Changes to a minibinder against a YbjN domain-containing protein

The target was a YbjN domain-containing protein from an Anaerolineae bacterium.

Target sequence: MSNIQSMLTYFLERYDVQYEAKDFGILIPFAGEEAYDDYIIIIQLEEPWLRFYIPAIAPRPDATRCLQLMQVQDRLRGARLIVDNSGIGLVYELYVKAGLAYEQFEAALDTLTGTVSLLLPYLFSPAAQVIGAEYVG

Starting binder sequence: MPRPKRNFGGSERARRAIARVIRSFVDQLKDRPNDKLLKEIAELLAEFEADYENDETEELQEEIDEIARR

The two are predicted to dock like this:
């Protein structure tokens, strides 16, 4: 077990985070808000990068939707949208060559969960854009 | 930072979340086969099916079986 992997396990256990460790990553479940589904953050270590990843938070978009997602990208902080065969995902990455502080770990989780809360209404309601709309009289 | 604990697969919303994870890796494995990862995903699906079976889990199992055949 690497030093970064040991620090991850320590943070998860110390702060009583429910998780499952698999060979391909650490899985952390989060409750969806309102009518939206739950999601899972997967933490993957590929040194010197620590990747926090939410696969398929929304269905795979067509080309027009992809352009809209690129415009949304500019409003995000730290997290980024990705599109693959399974849909739209979110990624947050840390460079951990010098180690991993708890504050970095916490910020990654907080940023991803906050980004989900911001984006889900937009991703499932193309007529009403929560993040990009101005309701100016 | 602590979040309320939530059981895997305890609700329909949680089950759909796990299914999306499995789907995501199955789709990745179609493009970039990896026997070790395929085994891990098959085991995850089997663990999930013990608590919940539906048409999606049947489709995922069929796709996993197809990837395993060369």
């Amino acid at each position: 077990m690497s030093n970064i992997q040991s620090m991850l396990t320590y943070f998860l256990e110390r702060y009583d985070v429910q998780y499952e460790a698999k060979d391909f990553g650490i899985l952390i479940p989060f409750a969806g808000e309102e009518a939206y589904d739950d999601y899972i953050i997967i933490i993957q270590l590929e040194e010197p990068w620590l990747r926090f990843y939410i696969p398929a938070i929304a269905p795979r978009p067509d080309a027009t939707r992809c352009l809209q997602l690129m415009q949304v990208q500019d409003r995000l902080r730290g997290a980024r949208l990705i599109v693959d065969n399974s849909g739209i995902g979110l990624v947050y990455e840390l460079y951990v060559k010098a180690g991993l502080a708890y504050e970095q770990f916490e910020a990654a989780l907080d940023t991803l969960t906050g980004t989900v809360s911001l984006l889900l209404p937009y991703l499932f309601s193309p007529a009403a854009q929560v993040i990009g709309a101005e309701y100016v009289g | 930072m602590p979040r309320p604990k939530r059981n895997f697969g305890g609700s329909e919303r949680a089950r759909r979340a796990i299914a999306r994870v499995i789907r995501s890796f199955v789709d990745q494995l179609k493009d970039r086969p990896n026997d070790k990862l395929l085994k891990e995903i098959a085991e995850l699906l089997a663990e999930f099916e013990a608590d919940y079976e539906n048409d999606e889990t049947e489709e995922l199992q069929e796709e996993i079986d197809e990837i395993a055949r060369r």

All structures and binding effects described here were predicted by computation, not measured in a laboratory.

Under the R13F/E40F variant, interaction with the target was predicted to be disfavoured. The binder's Arg13 had hydrogen-bonded to the backbone of target Glu34 beside Asp37 and Asp38, an acidic loop that probably suited arginine better than phenylalanine. The variant could not be placed reliably, and the starting design remained the current lead.

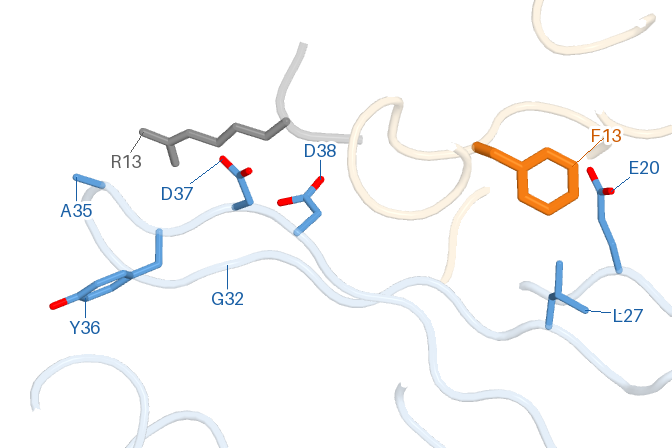
R13F overlaid on the earlier pose near target Tyr36, Asp37 and Asp38, with the old side chain gray, the new one orange and target residues blue. Each close-up shows one of several predicted models, with close polar atoms joined by dashes; the text follows the consensus of the predictions, so the two can differ.

F8N/A17F/L44D, when placed in the current lead, shifted predicted binding very unfavourably. The binder's Phe8 and Ala17 had both rested against target Ile40. No dependable pose emerged, but lost hydrophobic contact at position 8 and crowding at 17 were plausible causes.

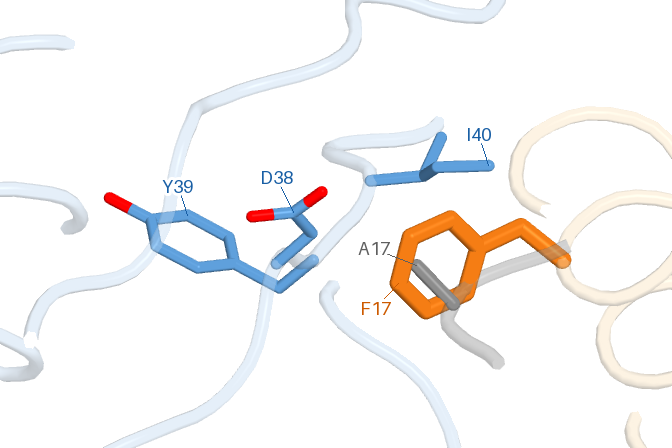
A17F with target Asp38, Tyr39 and Ile40.

With P2A/K5L/A14G/L44F, predicted binding improved. In the binder's N-terminal loop, Ala2 gained contact with target Phe30 and Thr113, while Leu5 lay against target Pro29 and formed a backbone hydrogen bond with it. On the second helix, Phe44 covered target Lys22, Phe24 and Leu27, a patch leucine had hardly reached. These gains may have outweighed the hydrogen bond to target Asp38 lost at position 14. All four changes entered the current lead.

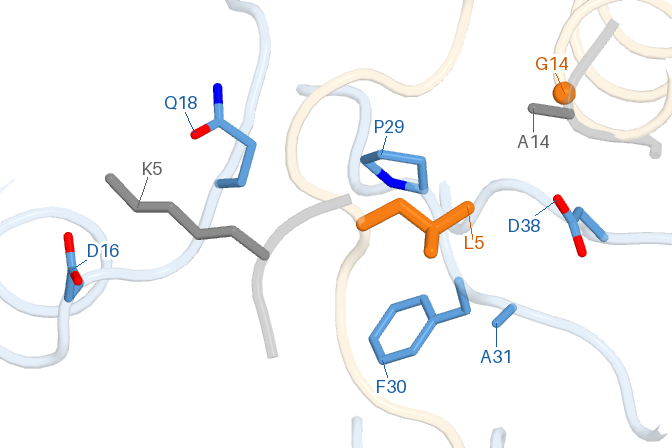
K5L and A14G with target Pro29, Phe30, Ala31 and Asp38.

The L5W/R13L/L37V variant showed much poorer predicted binding. The binder's Trp5 lay toward target Leu27 and Ile40, without the backbone bond to Pro29. Its Leu13 could not replace arginine's hydrogen bonds to the target backbone or its salt bridge with Asp38, so both anchors appeared weakened.

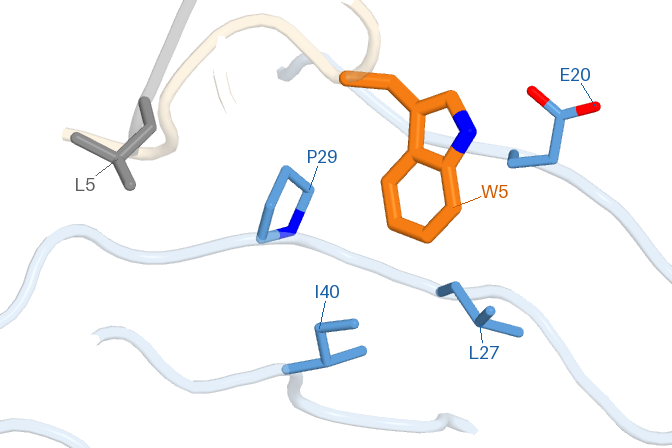
L5W, with the old binder overlaid on the new pose, near target Glu20, Leu27, Pro29 and Ile40.

Under R6P/F8L/D31A, the modelled interaction was favoured. The binder's Leu8 kept contact with target Pro29 and Ile40 and added Glu20 and Leu27, suggesting a better fit on these strands, and Gly14 gained a backbone bond to target Asp38. Binder positions 6 and 31 still made little or no contact. This variant became the current lead.

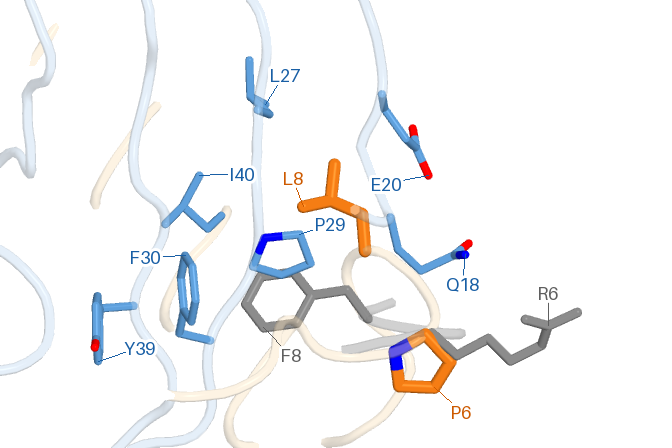
F8L and R6P with target Gln18, Glu20, Leu27, Pro29 and Ile40.

Placing A2F/F25P in the current lead shifted computed binding sharply for the worse. The binder's Phe25 had touched target Phe24 and Ile42, and proline both removed that ring and risked breaking the first helix. Phenylalanine may also have been too large at position 2, though no reliable complex was available to show this.

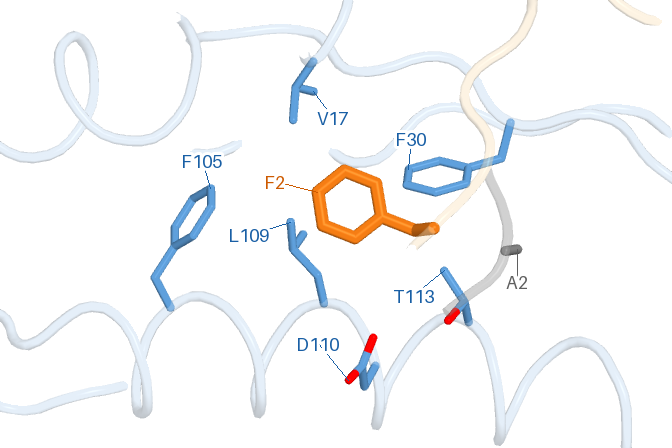
A2F with target Val17, Phe30, Leu109 and Thr113.

With P6K/G14A/E40R, predicted binding suffered badly. The binder's Arg40 turned a like-charge pairing with target Asp23 into a salt bridge but left Phe24, and its Gln28 lost a hydrogen bond to target Tyr53. Contacts at positions 6 and 14 were unchanged. Matching the charge was evidently not enough in this combination.

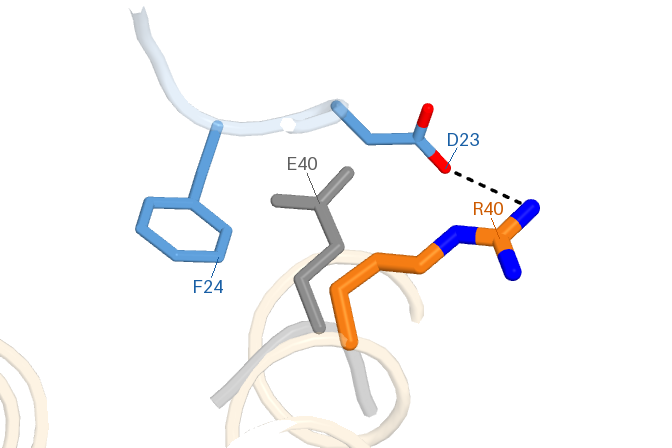
E40R with target Asp23 and Phe24.

The M1N/V21W variant showed far poorer modelled binding. The binder's Val21 had nestled among target Ile40, Ile42 and Pro55, where tryptophan probably did not fit. The variant's position on the target was uncertain.

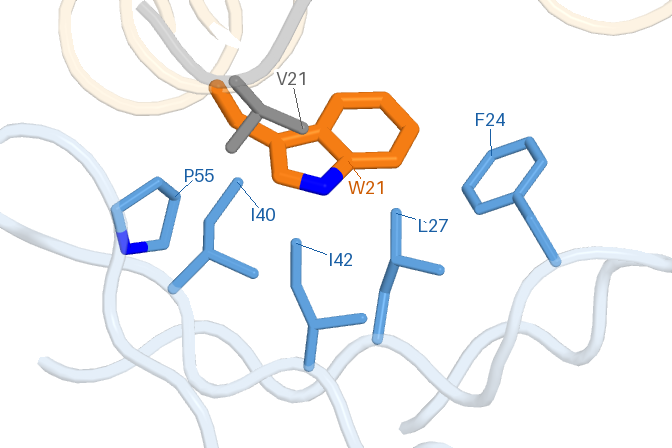
V21W with target Ile40, Ile42 and Pro55.

Under R13N/R16H/Q28M/F44Y, interaction was predicted to be strongly disfavoured. The binder lost Arg13's bond to the target Glu34 backbone, Arg16's salt bridge to target Asp37 and Gln28's bond to target Tyr53. A new hydrogen bond from Tyr44 to target Glu20 apparently could not compensate.

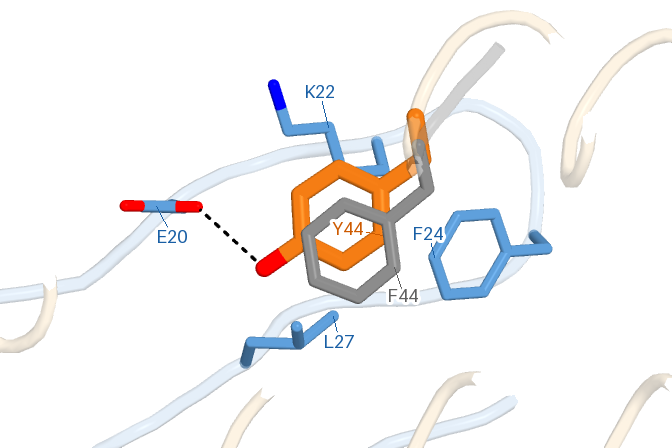
F44Y with target Glu20, Lys22, Phe24 and Leu27.

L5K/S24A/F44Y, introduced into the current lead, shifted predicted binding unfavourably. The binder's Ala24 and Tyr44 kept their predecessors' contacts, but Lys5 only grazed target Pro29, Phe30 and Ala31 and lacked the backbone bond. Losing leucine's hydrophobic hold was the likeliest explanation.

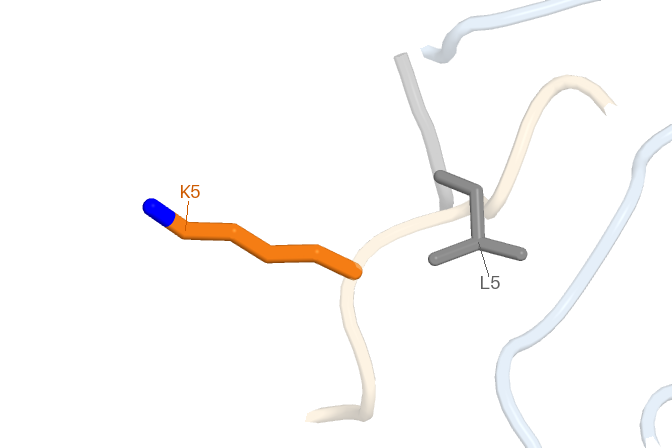
L5K, with the old binder overlaid on the new pose.

In the A2V/L5Q/R13Y/R16N trial, computed binding suffered greatly. The binder's Val2 merely brushed target Phe30, and Gln5 retained only target Ala31. Its Tyr13 and Asn16 largely let go of the acidic loop, so both nonpolar and charged contacts were lost.

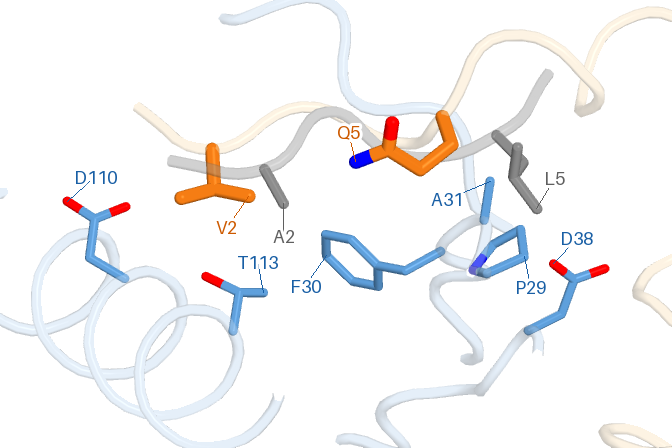
L5Q and A2V with target Pro29, Phe30, Ala31 and Thr113.

The L8F/R16A/R23K/F44L variant showed much poorer predicted binding. Returning to the binder's original Phe8 and Leu44 loosened contact with target Leu27 from both positions, while Ala16 removed a salt bridge to target Asp37. Position 23 had scarcely engaged the target and probably mattered less.

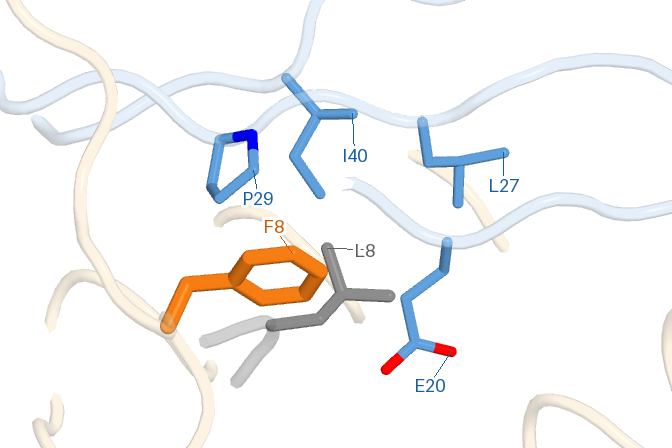
L8F with target Glu20, Leu27, Pro29 and Ile40.

Under A17W/S24Y, the modelled interaction was heavily disfavoured. The binder's small Ala17 had sat against target Asp38 and Ile40, and its Ser24 against target Pro55. No trustworthy pose resulted, perhaps because large rings held the first helix away from the surface.

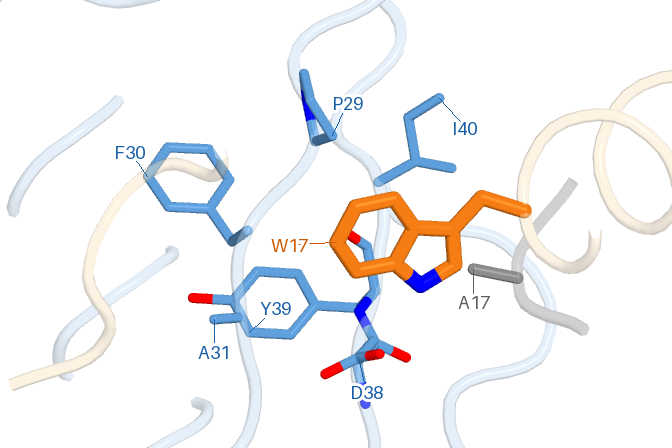
A17W with target Pro29, Asp38, Tyr39 and Ile40.

Adding R3N/V21W/S24N/Q28T to the current lead shifted predicted binding very unfavourably. As in the earlier trial with tryptophan at binder position 21, the complex could not be modelled with confidence, again suggesting crowding near target Ile42 and Pro55. Replacing Gln28, the partner of target Tyr53, may have added to the cost.

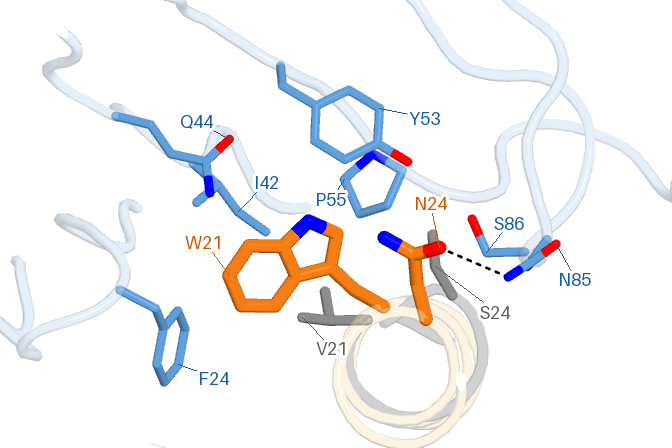
V21W and S24N with target Ile42, Tyr53, Pro55 and Ser86.

With A2R/R20N/F25I/E40K, expected binding suffered severely. The binder's Arg20 had formed a salt bridge with target Asp37 and bonded to the backbones of Asp38 and Ala56, and the shorter, neutral asparagine did neither. Its Arg2 lost steady contact, and Ile25 no longer reached target Ile42. A salt bridge from position 40 to target Asp23 again came with loss of that position's contact with Phe24.

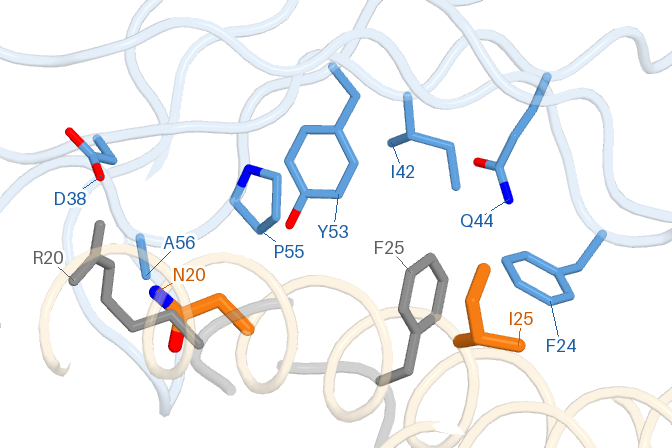
R20N and F25I with target Phe24, Asp38, Ile42 and Ala56.

The L8H/D27N variant showed poorer predicted binding. The binder's Asn27 preserved the hydrogen bond to target Ser86, whereas His8 lost target Leu27 and Ile40. The more polar ring was probably a weaker match for those aliphatic side chains.

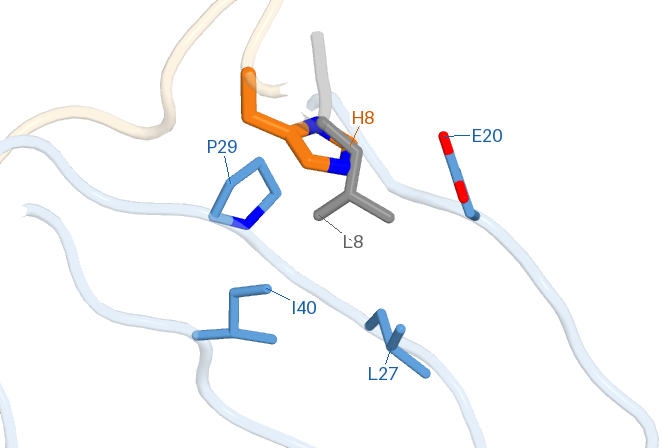
L8H with target Glu20, Leu27, Pro29 and Ile40.

Under M1G/N7S, interaction was predicted to be favoured. The binder's Gly1 gave up methionine's contacts with target Leu109 and Asp110, while its Arg3 gained a backbone hydrogen bond with target Ala31. Binder Ser7, like asparagine before it, only skimmed target Pro29. A freer terminus may have let the loop settle along the target, and both changes joined the current lead.

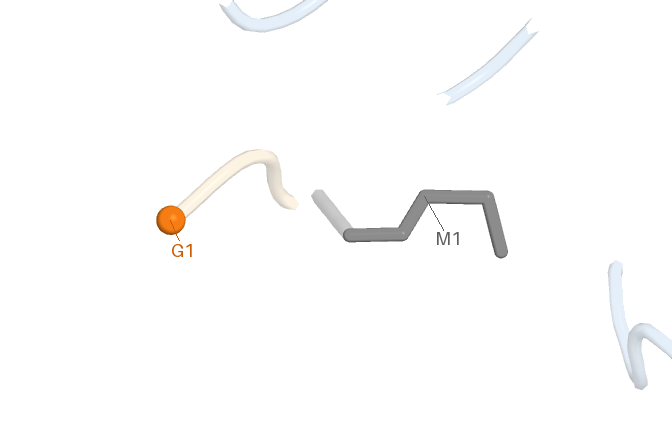
M1G, with the old binder overlaid on the new pose.

I18F/E40H/F44N, when placed in the current lead, shifted modelled binding far for the worse. The binder's Phe18 reached target Leu27 and Ile40, and His40 and Asn44 hydrogen-bonded to target Asp23 and Lys22, respectively. However, position 40 left target Phe24, position 44 left target Leu27, and binder Glu47 lost its salt bridge to target Lys22. The new contacts apparently did not make up for these losses along the second helix.

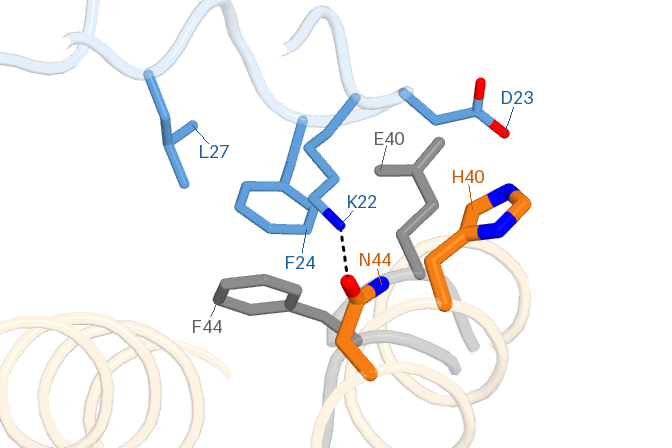
F44N and E40H with target Lys22, Asp23, Phe24 and Leu27.

The best design carried M1G/P2A/K5L/R6P/N7S/F8L/A14G/D31A/L44F and was predicted to bind far better than the starting design, with a confidently modelled interface.

Final binder sequence: GARPLPSLGGSERGRRAIARVIRSFVDQLKARPNDKLLKEIAEFLAEFEADYENDETEELQEEIDEIARR

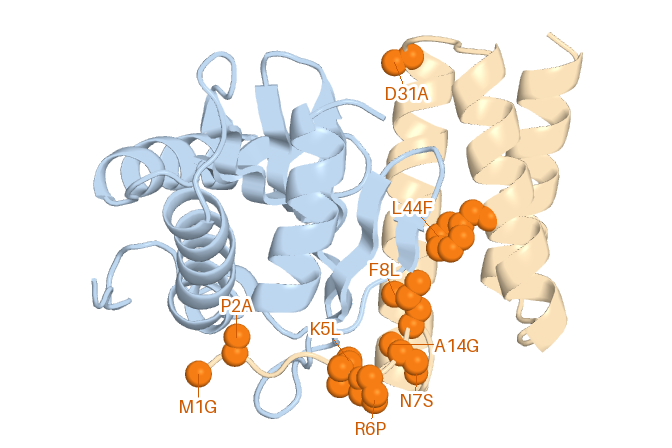
The final complex, with the target pale blue, the binder pale orange and side chains that differ from the start shown as orange spheres.

The predictions favoured a binder whose N-terminal loop ran along target Pro29 to Ala31, with backbone hydrogen bonds from positions 3 and 5, a small alanine at 2 and leucines at 5 and 8. On the first helix, they favoured arginines at 13, 16 and 20 facing the target's acidic loop, compact side chains at 17, 21 and 24, Phe25 against target Phe24 and Ile42, and Gln28 bonded to target Tyr53. On the second helix, they favoured Phe44 over target Lys22, Phe24 and Leu27.

Because every trial combined changes, these preferences for single positions remained inferences. The predictions argued against bulky rings at binder positions 17, 21 and 24, polar residues at 5 and 8, proline at 25, removing the interface arginines, and trading contact with target Phe24 for a bond to Asp23.